Nanobody substitutions at the surface of a GIY-YIG domain

A binder for this bacterial GIY-YIG domain-containing protein faces a chemically mixed surface. Aromatic and aliphatic side chains on strands and a helix lie among acids, arginines and polar loops, so covering the nonpolar parts means also accommodating the charges around them.

Target: MKRRSDRNYVLYSVTCSDTGDFYIGLTVATGRAFLRSVKVRWQKHVSRAYRENKAWAFCDFLRNNADADFRYEVIEVIRGRKNAYQRERELIAEFEPTLNTF

Starting nanobody: EVQLQESGGGLVQAGGSLRLSCAASGSIDRRHSVGWYRQAPGKQREVVAVIYPFASPSYVDSVKGRFTISRDNAKNTVYLQMNSLKPEDTAVYYCNVRRQGRNGDEEWGKGTLVTVSS

The two are predicted to dock like this:
Amino acid sequence: MKRRSDRNYVLYSVTCSDTGDFYIGLTVATGRAFLRSVKVRWQKHVSRAYRENKAWAFCDFLRNNADADFRYEVIEVIRGRKNAYQRERELIAEFEPTLNTF
Amino acid sequence: EVQLQESGGGLVQAGGSLRLSCAASGSIDRRHSVGWYRQAPGKQREVVAVIYPFASPSYVDSVKGRFTISRDNAKNTVYLQMNSLKPEDTAVYYCNVRRQGRNGDEEWGKGTLVTVSS
Repeated sequence: MKRRSDRNYVLYSVTCSDTGDFYIGLTVATGRAFLRSVKVRWQKHVSRAYRENKAWAFCDFLRNNADADFRYEVIEVIRGRKNAYQRERELIAEFEPTLNTF
Repeated sequence: EVQLQESGGGLVQAGGSLRLSCAASGSIDRRHSVGWYRQAPGKQREVVAVIYPFASPSYVDSVKGRFTISRDNAKNTVYLQMNSLKPEDTAVYYCNVRRQGRNGDEEWGKGTLVTVSS
């Protein structure tokens, strides 16, 4: 098993097709099923938001768009945790994704 | 400020094809979503096709397989290829460009009429 700092990370986006609202996130790649890793990570993010009840606006967005088509995309696969987190910060700063501010 | 101008509309028989173009006066880059919308008489404007950042194109079900949206950022131009046109596609077609993010702006073109006769 690779150490956490030298693993592959998936930088991804999730877009609500109906509204254009989008999220940029990062997850550890498990093998080569990158899109599956993204979907799993997104579901955990959504579940945590509902369970913890700390992201009221995000939960409201999800409830108001429950029937929306969410599109998952792999932006980049990055080796190394430090590099991956730096890249995530750079993209979030550039794009200001609407769903990351919840 | 980005200004948008559509072209390529007109009268075409059912089954025919048209290609719409949308020229932008300013730069369109990877932070912009681009889209085509349409409005038939007496109806609300509806989405036809859109490209969001990082995402593949999205289409309304009624045009899937017949219409193709594309963009050429070097030319600041957005396209809509419309094949197998039906009378139900008759509408004014509007180009839309939106800079995504918290402080993003949205611009609309003035529209181009597409009339599909039977």

Each chain is numbered sequentially, without an antibody numbering scheme, and all substitutions are in the binder. Every structure and binding effect here comes from computation rather than measurement. The starting design is the first running best, and each mutant is built on the running best and compared with it.

The R30Y/F54N/S56Y mutant is predicted to bind far worse than the start. Binder R30 had formed a salt bridge with target E94, binder F54 lay against target S13, I24, I75 and F95, and binder S56 hydrogen-bonded to target R71 and E73. The mutant has no reliable placement, and the three effects cannot be separated.

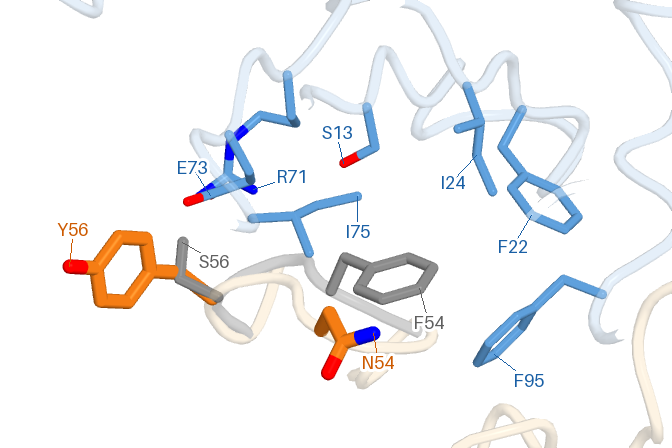
F54N/S56Y overlaid on the earlier pose near target I24, R71, E73 and F95, with old side chains gray, new ones orange and target residues blue. The close-ups each come from a single predicted structure, whose polar contacts are dashed; a bond that most other predictions lack is treated as absent in the text.

With Y52W/P57W in place, the target is expected to be engaged less well. Binder Y52 had rested against target T15, S17 and G20, hydrogen-bonding to the S17 backbone, while binder P57 only grazed target R71. The pose becomes uncertain, perhaps because the tryptophans are too bulky.

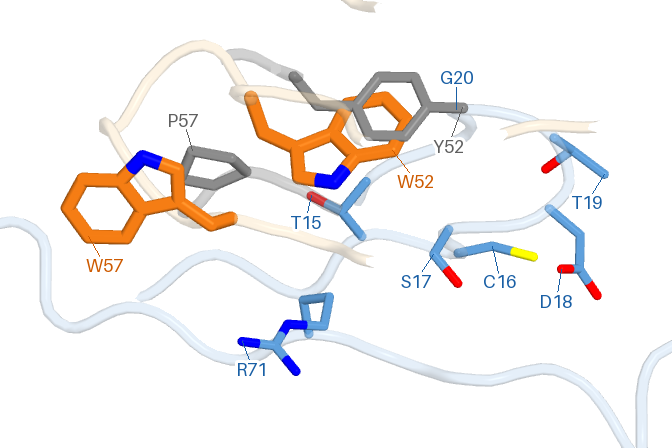
Y52W/P57W with target T15, S17, G20 and R71.

R30I/S56L is predicted to be highly detrimental. Aliphatic side chains can reproduce neither the salt bridge to target E94 nor the hydroxyl's hydrogen bond to target R71, which may explain why no dependable pose emerges.

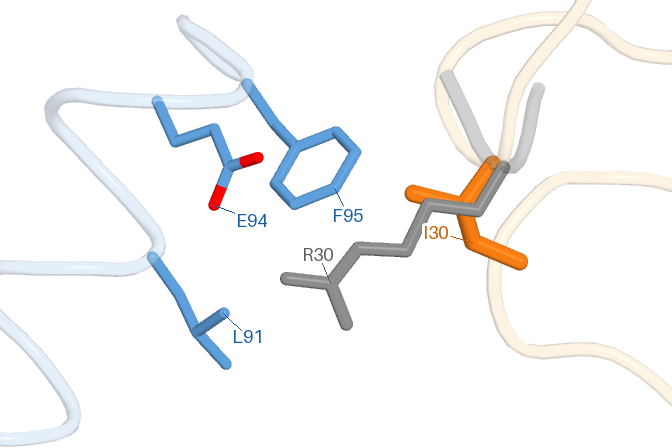
R30I with target L91, E94 and F95.

The R31G/F54S mutant is modelled as a much weaker binder. Both original side chains touched target F95, and their small replacements would leave that ring and the neighboring isoleucines less covered. The binder's position is unresolved.

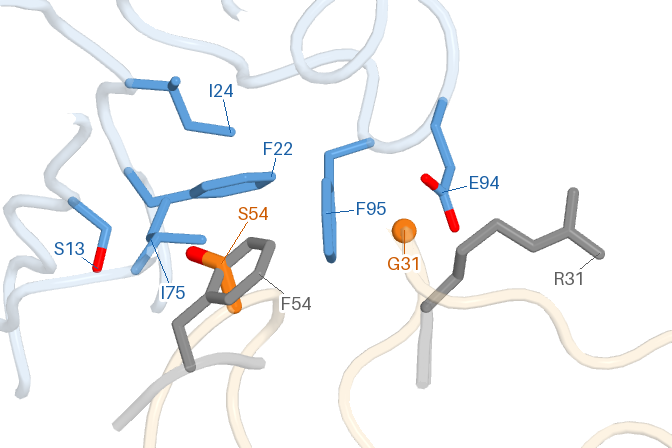
R31G/F54S with target I24, I75, E94 and F95.

Y52H/Q100N gives a predicted gain in affinity. Binder H52 keeps the tyrosine's contacts, including the bond to the target S17 backbone, and binder N100 still meets target F22. Binder F54 now also reaches target F22, and binder A55 reaches target T15. Smaller side chains may let the loops settle closer. Both substitutions are carried forward.

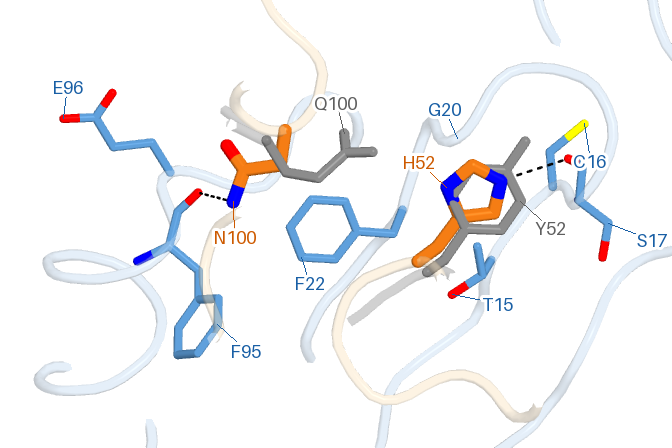
Y52H/Q100N with target T15, S17, G20 and F22.

If the binder acquires F54N/R102H, the complex is expected to be less stable. Binder N54 makes a backbone hydrogen bond to target S13 but loses target F22 and I24. Binder H102, replacing an arginine that hardly reached the target, touches target T19 and F61 and hydrogen-bonds to D21. These additions apparently do not repay the lost aromatic packing.

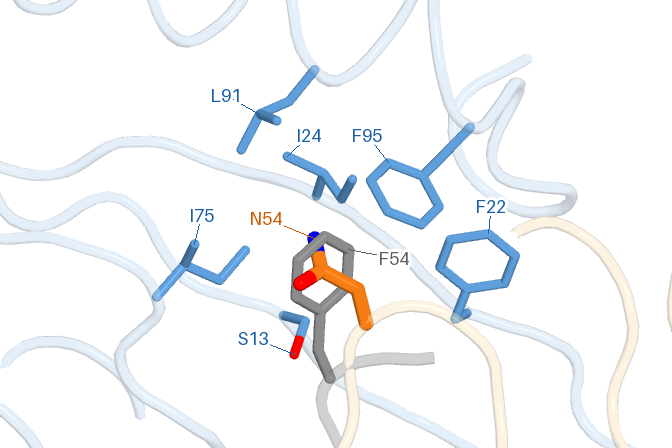
F54N with target S13, F22, I24, I75 and F95.

Set against the running best, P53Y/F54Y/S56A is far inferior in predicted binding, with no trustworthy pose. Binder P53 and F54 both lay against target F22 and F95, where extra bulk and hydroxyls may fit poorly. Alanine at binder position 56 also removes the side-chain hydrogen bonds to target R71 and E73.

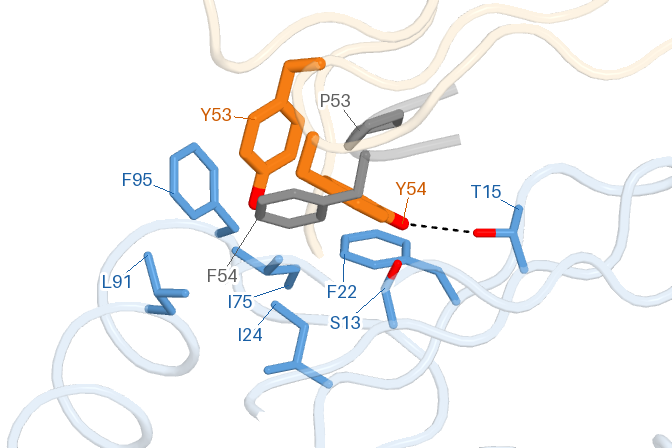
P53Y/F54Y with target F22, I24, I75 and F95.

With S56Y/S58G, the modelled engagement is worse. Binder Y56 leans against target R71 and E73 and makes a backbone hydrogen bond to R71, but the side-chain bonds of both serines are gone, and binder G58 scarcely reaches R71. These charged residues seem better served by small hydroxyl side chains.

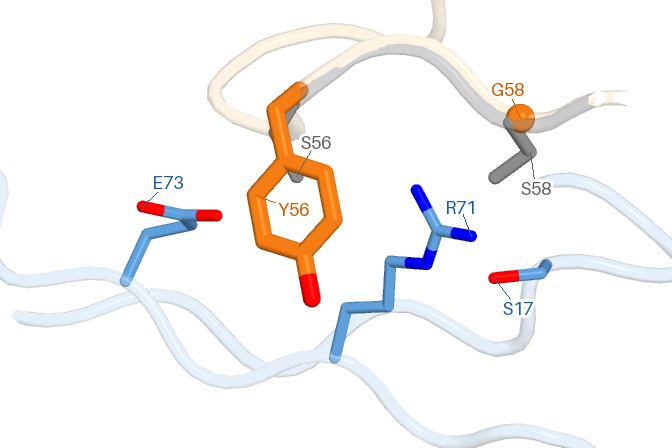
S56Y/S58G with target S17, R71 and E73.

V50H/F54M is predicted to be strongly detrimental. Binder M54 keeps most of the phenylalanine's neighbors but loses target I75. Binder H50 finds no lasting partner where valine had brushed target S17, and binder H52 loses its hold on S17. Hydrophobicity at position 54 does not suffice in this combination.

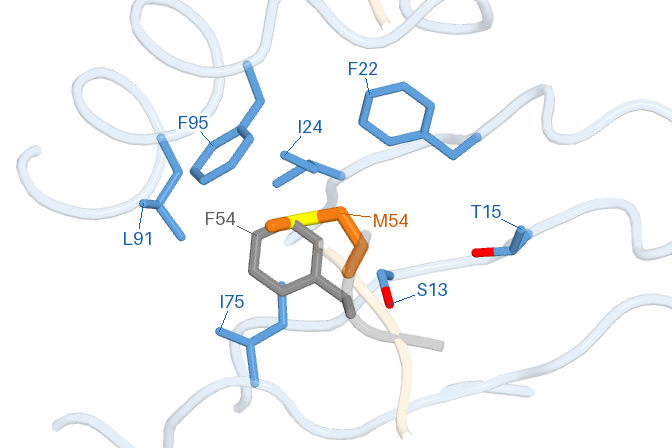
F54M with target F22, I24, I75 and F95.

The R30P/P57I mutant is computed to be a far weaker binder. Binder P30 gives up the salt bridge to target E94 and only skims F95, while binder I57 loses the backbone hydrogen bond to target R71. Binder H52 also leaves target S17 and G20, suggesting that moving the prolines disturbs the fit more widely.

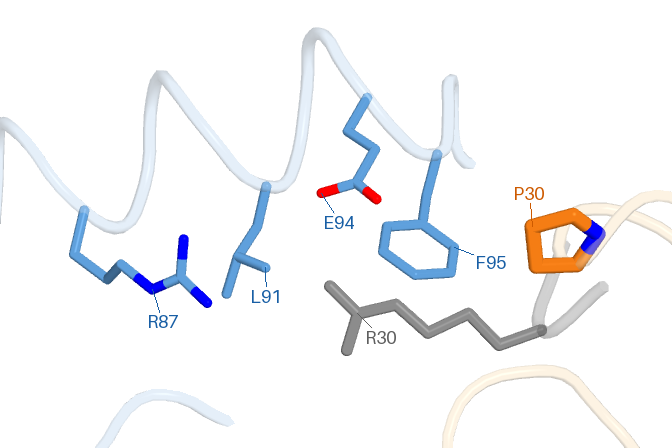
R30P with target R87, L91, E94 and F95.

A55G/S58K brings a predicted loss in affinity. Binder G55 lacks the methyl group that touched target T15. Binder K58 forms salt bridges with target D18 and D69, but trades a hydrogen bond to target R71 for a like charge beside it, and binder P57 loses its bond to R71. New salt bridges need not mean a net gain.

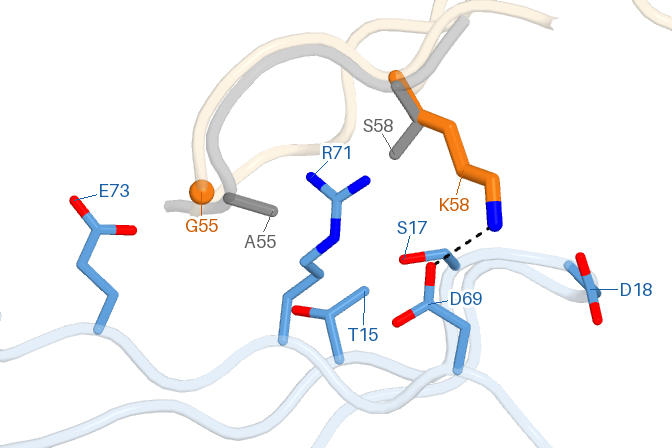
A55G/S58K with target T15, D18, D69 and R71.

With G101H/R102T, the complex is expected to be about as stable as before. Both binder positions had been marginal contacts. Binder H101 adds a hydrogen bond to the target T19 backbone and binder T102 just brushes target T98, without evident benefit. Neither is kept.

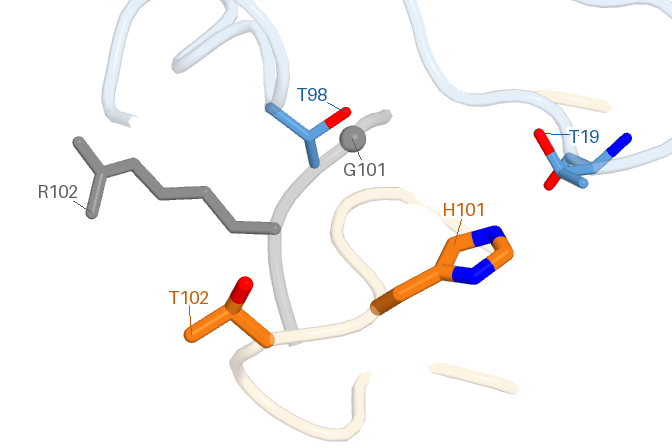
G101H/R102T with target T19 and T98, the old binder overlaid on the new pose.

The F54K/S58L mutant shows far inferior predicted binding and cannot be placed with confidence. Lysine would bring a charge among target F22, I24, I75 and F95, and leucine cannot hydrogen-bond to target R71 as serine did.

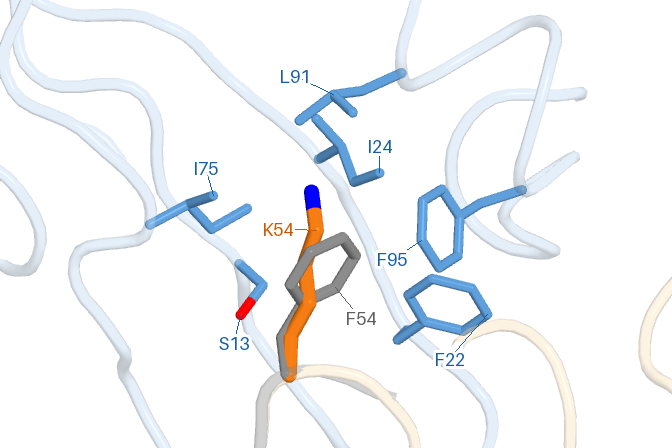
F54K overlaid on the earlier pose, with target F22, I24, I75 and F95.

With P57L/G101R in place, the target is predicted to be engaged better. Where glycine had grazed target T98, binder R101 lies along target E96 and forms a salt bridge with it. Binder R99 gains hydrogen bonds to the backbone of target E94 and F95. Binder L57 loses the backbone bond to target R71, and binder H52 and A55 shed some packing, so the arginine is the likelier source of the gain. Both substitutions join the running best.

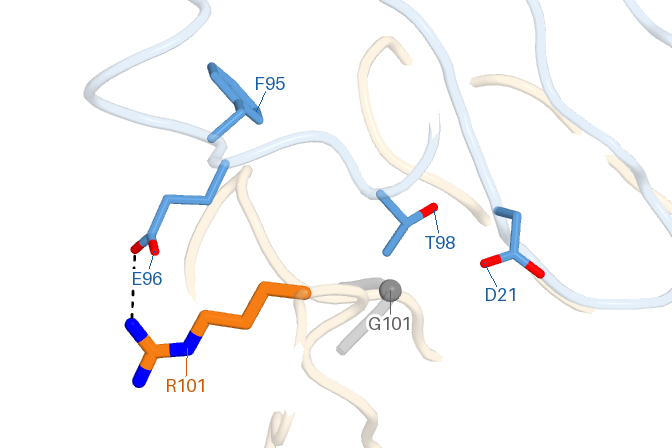
G101R with target F95, E96 and T98.

R31F/S56D is predicted to be severely detrimental, leaving the pose undetermined. Binder R31 had lain against target E94 and F95, and phenylalanine removes a positive charge from this acidic area. Aspartate replaces a serine touching target E73, which would probably repel it.

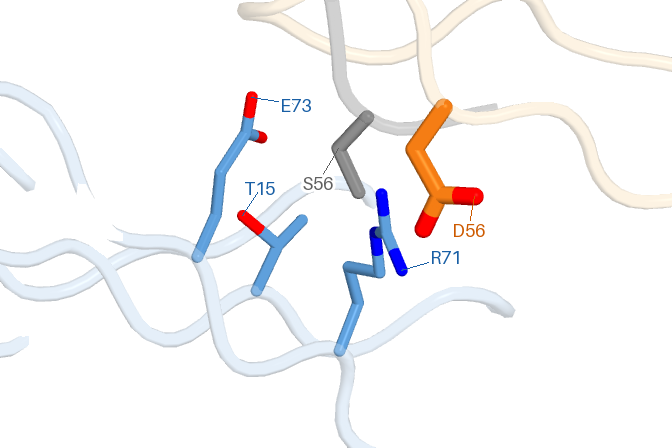
S56D with target T15, R71 and E73.

The R31D/R98K mutant is a weaker binder in the prediction. Binder D31 keeps target F95 but loses E94, and binder K98 drops the arginine's hydrogen bond to the target T19 backbone. Binder R99 loses its bonds to target E94, F95 and E96, although binder R101 picks up the E94 backbone. An added acid plausibly unsettles this charged network.

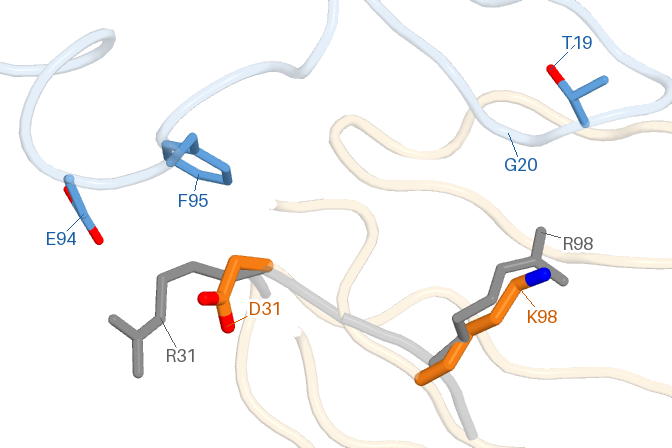
R31D/R98K with target T19, E94 and F95.

F54W/N100T gives a large predicted loss in affinity and no credible pose. Tryptophan may be too large for the space that binder F54 fills. Threonine replaces an asparagine that touched target G20 and F22 and hydrogen-bonded to the G20 backbone.

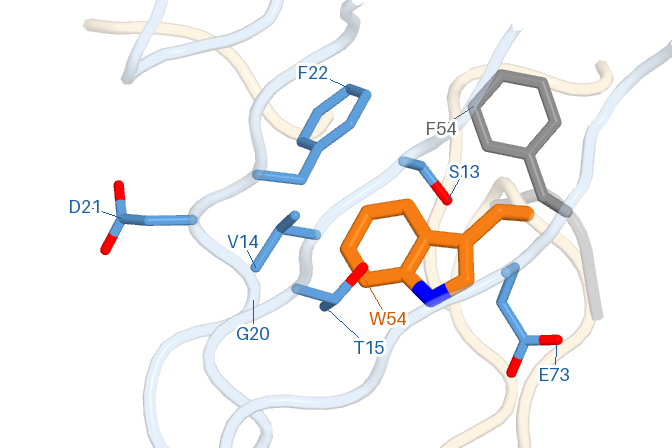
F54W overlaid on the earlier pose, with target S13, T15, F22 and E73.

If the binder acquires R30I/R99H, the complex is expected to be much less stable. The substitutions remove the arginines that formed salt bridges with target E94 and E96 on either side of F95. No settled pose is found, consistent with a need for positive charge here.

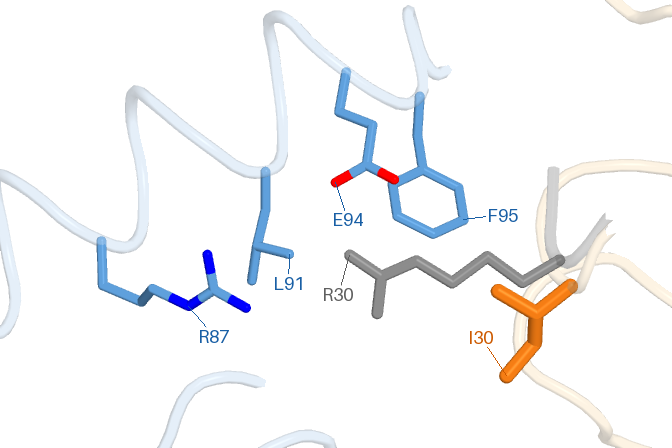
R30I overlaid on the earlier pose, with target R87, E94 and F95.

The L57P/R98K/N100Q mutant is superior to the running best in predicted binding. Binder P57, like the leucine, only brushes target R71. Binder K98 and Q100 give up hydrogen bonds to the backbone of target T19 and G20, though Q100 still covers G20 and F22. Meanwhile binder H52 regains its packing against target S17 and G20, and binder S56 trades contact with target E73 for a hydrogen bond to R71. The restored proline may reseat CDR2, but the contacts do not single out a cause. All three are kept.

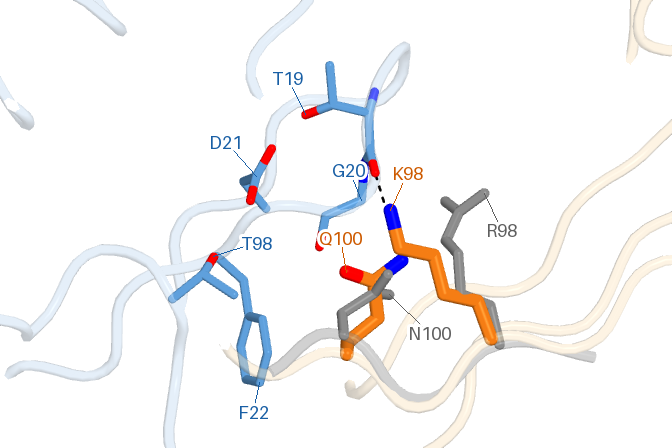
R98K/N100Q with target T19, G20 and F22.

This last mutant is the best overall, with a confidently modelled interface and predicted binding far better than the start. Since positions 57 and 100 have reverted, its net change is Y52H/R98K/G101R.

Final nanobody: EVQLQESGGGLVQAGGSLRLSCAASGSIDRRHSVGWYRQAPGKQREVVAVIHPFASPSYVDSVKGRFTISRDNAKNTVYLQMNSLKPEDTAVYYCNVKRQRRNGDEEWGKGTLVTVSS

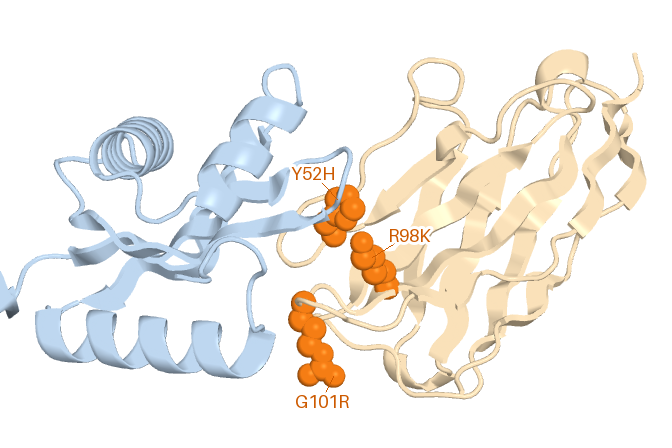
The final complex, with the target pale blue, the binder pale orange and side chains that differ from the start as orange spheres.

Every mutant combines substitutions, so preferences at single positions remain inferences. The predictions favor a nonpolar center of binder P53 and F54, with the phenylalanine against target F22, I24, I75 and F95. Every mutant replacing F54 fares worse, whether the replacement is polar, charged, flexible or a larger aromatic. Around target E94, F95 and E96, they favor arginines at binder positions 30, 31, 99 and 101, which offer both long packing surfaces and positive charge.

At the edges, the predictions favor histidine at binder position 52 against target T15, S17 and G20, serines at 56 and 58 near target R71, and an amide at 100 against target F22. The final design has proline at 57 and lysine at 98, though neither has a demonstrated benefit of its own. They argue against acids at binder positions 31 and 56, bulky replacements for the serines, and any exchange of central aromatic packing for peripheral polar contacts.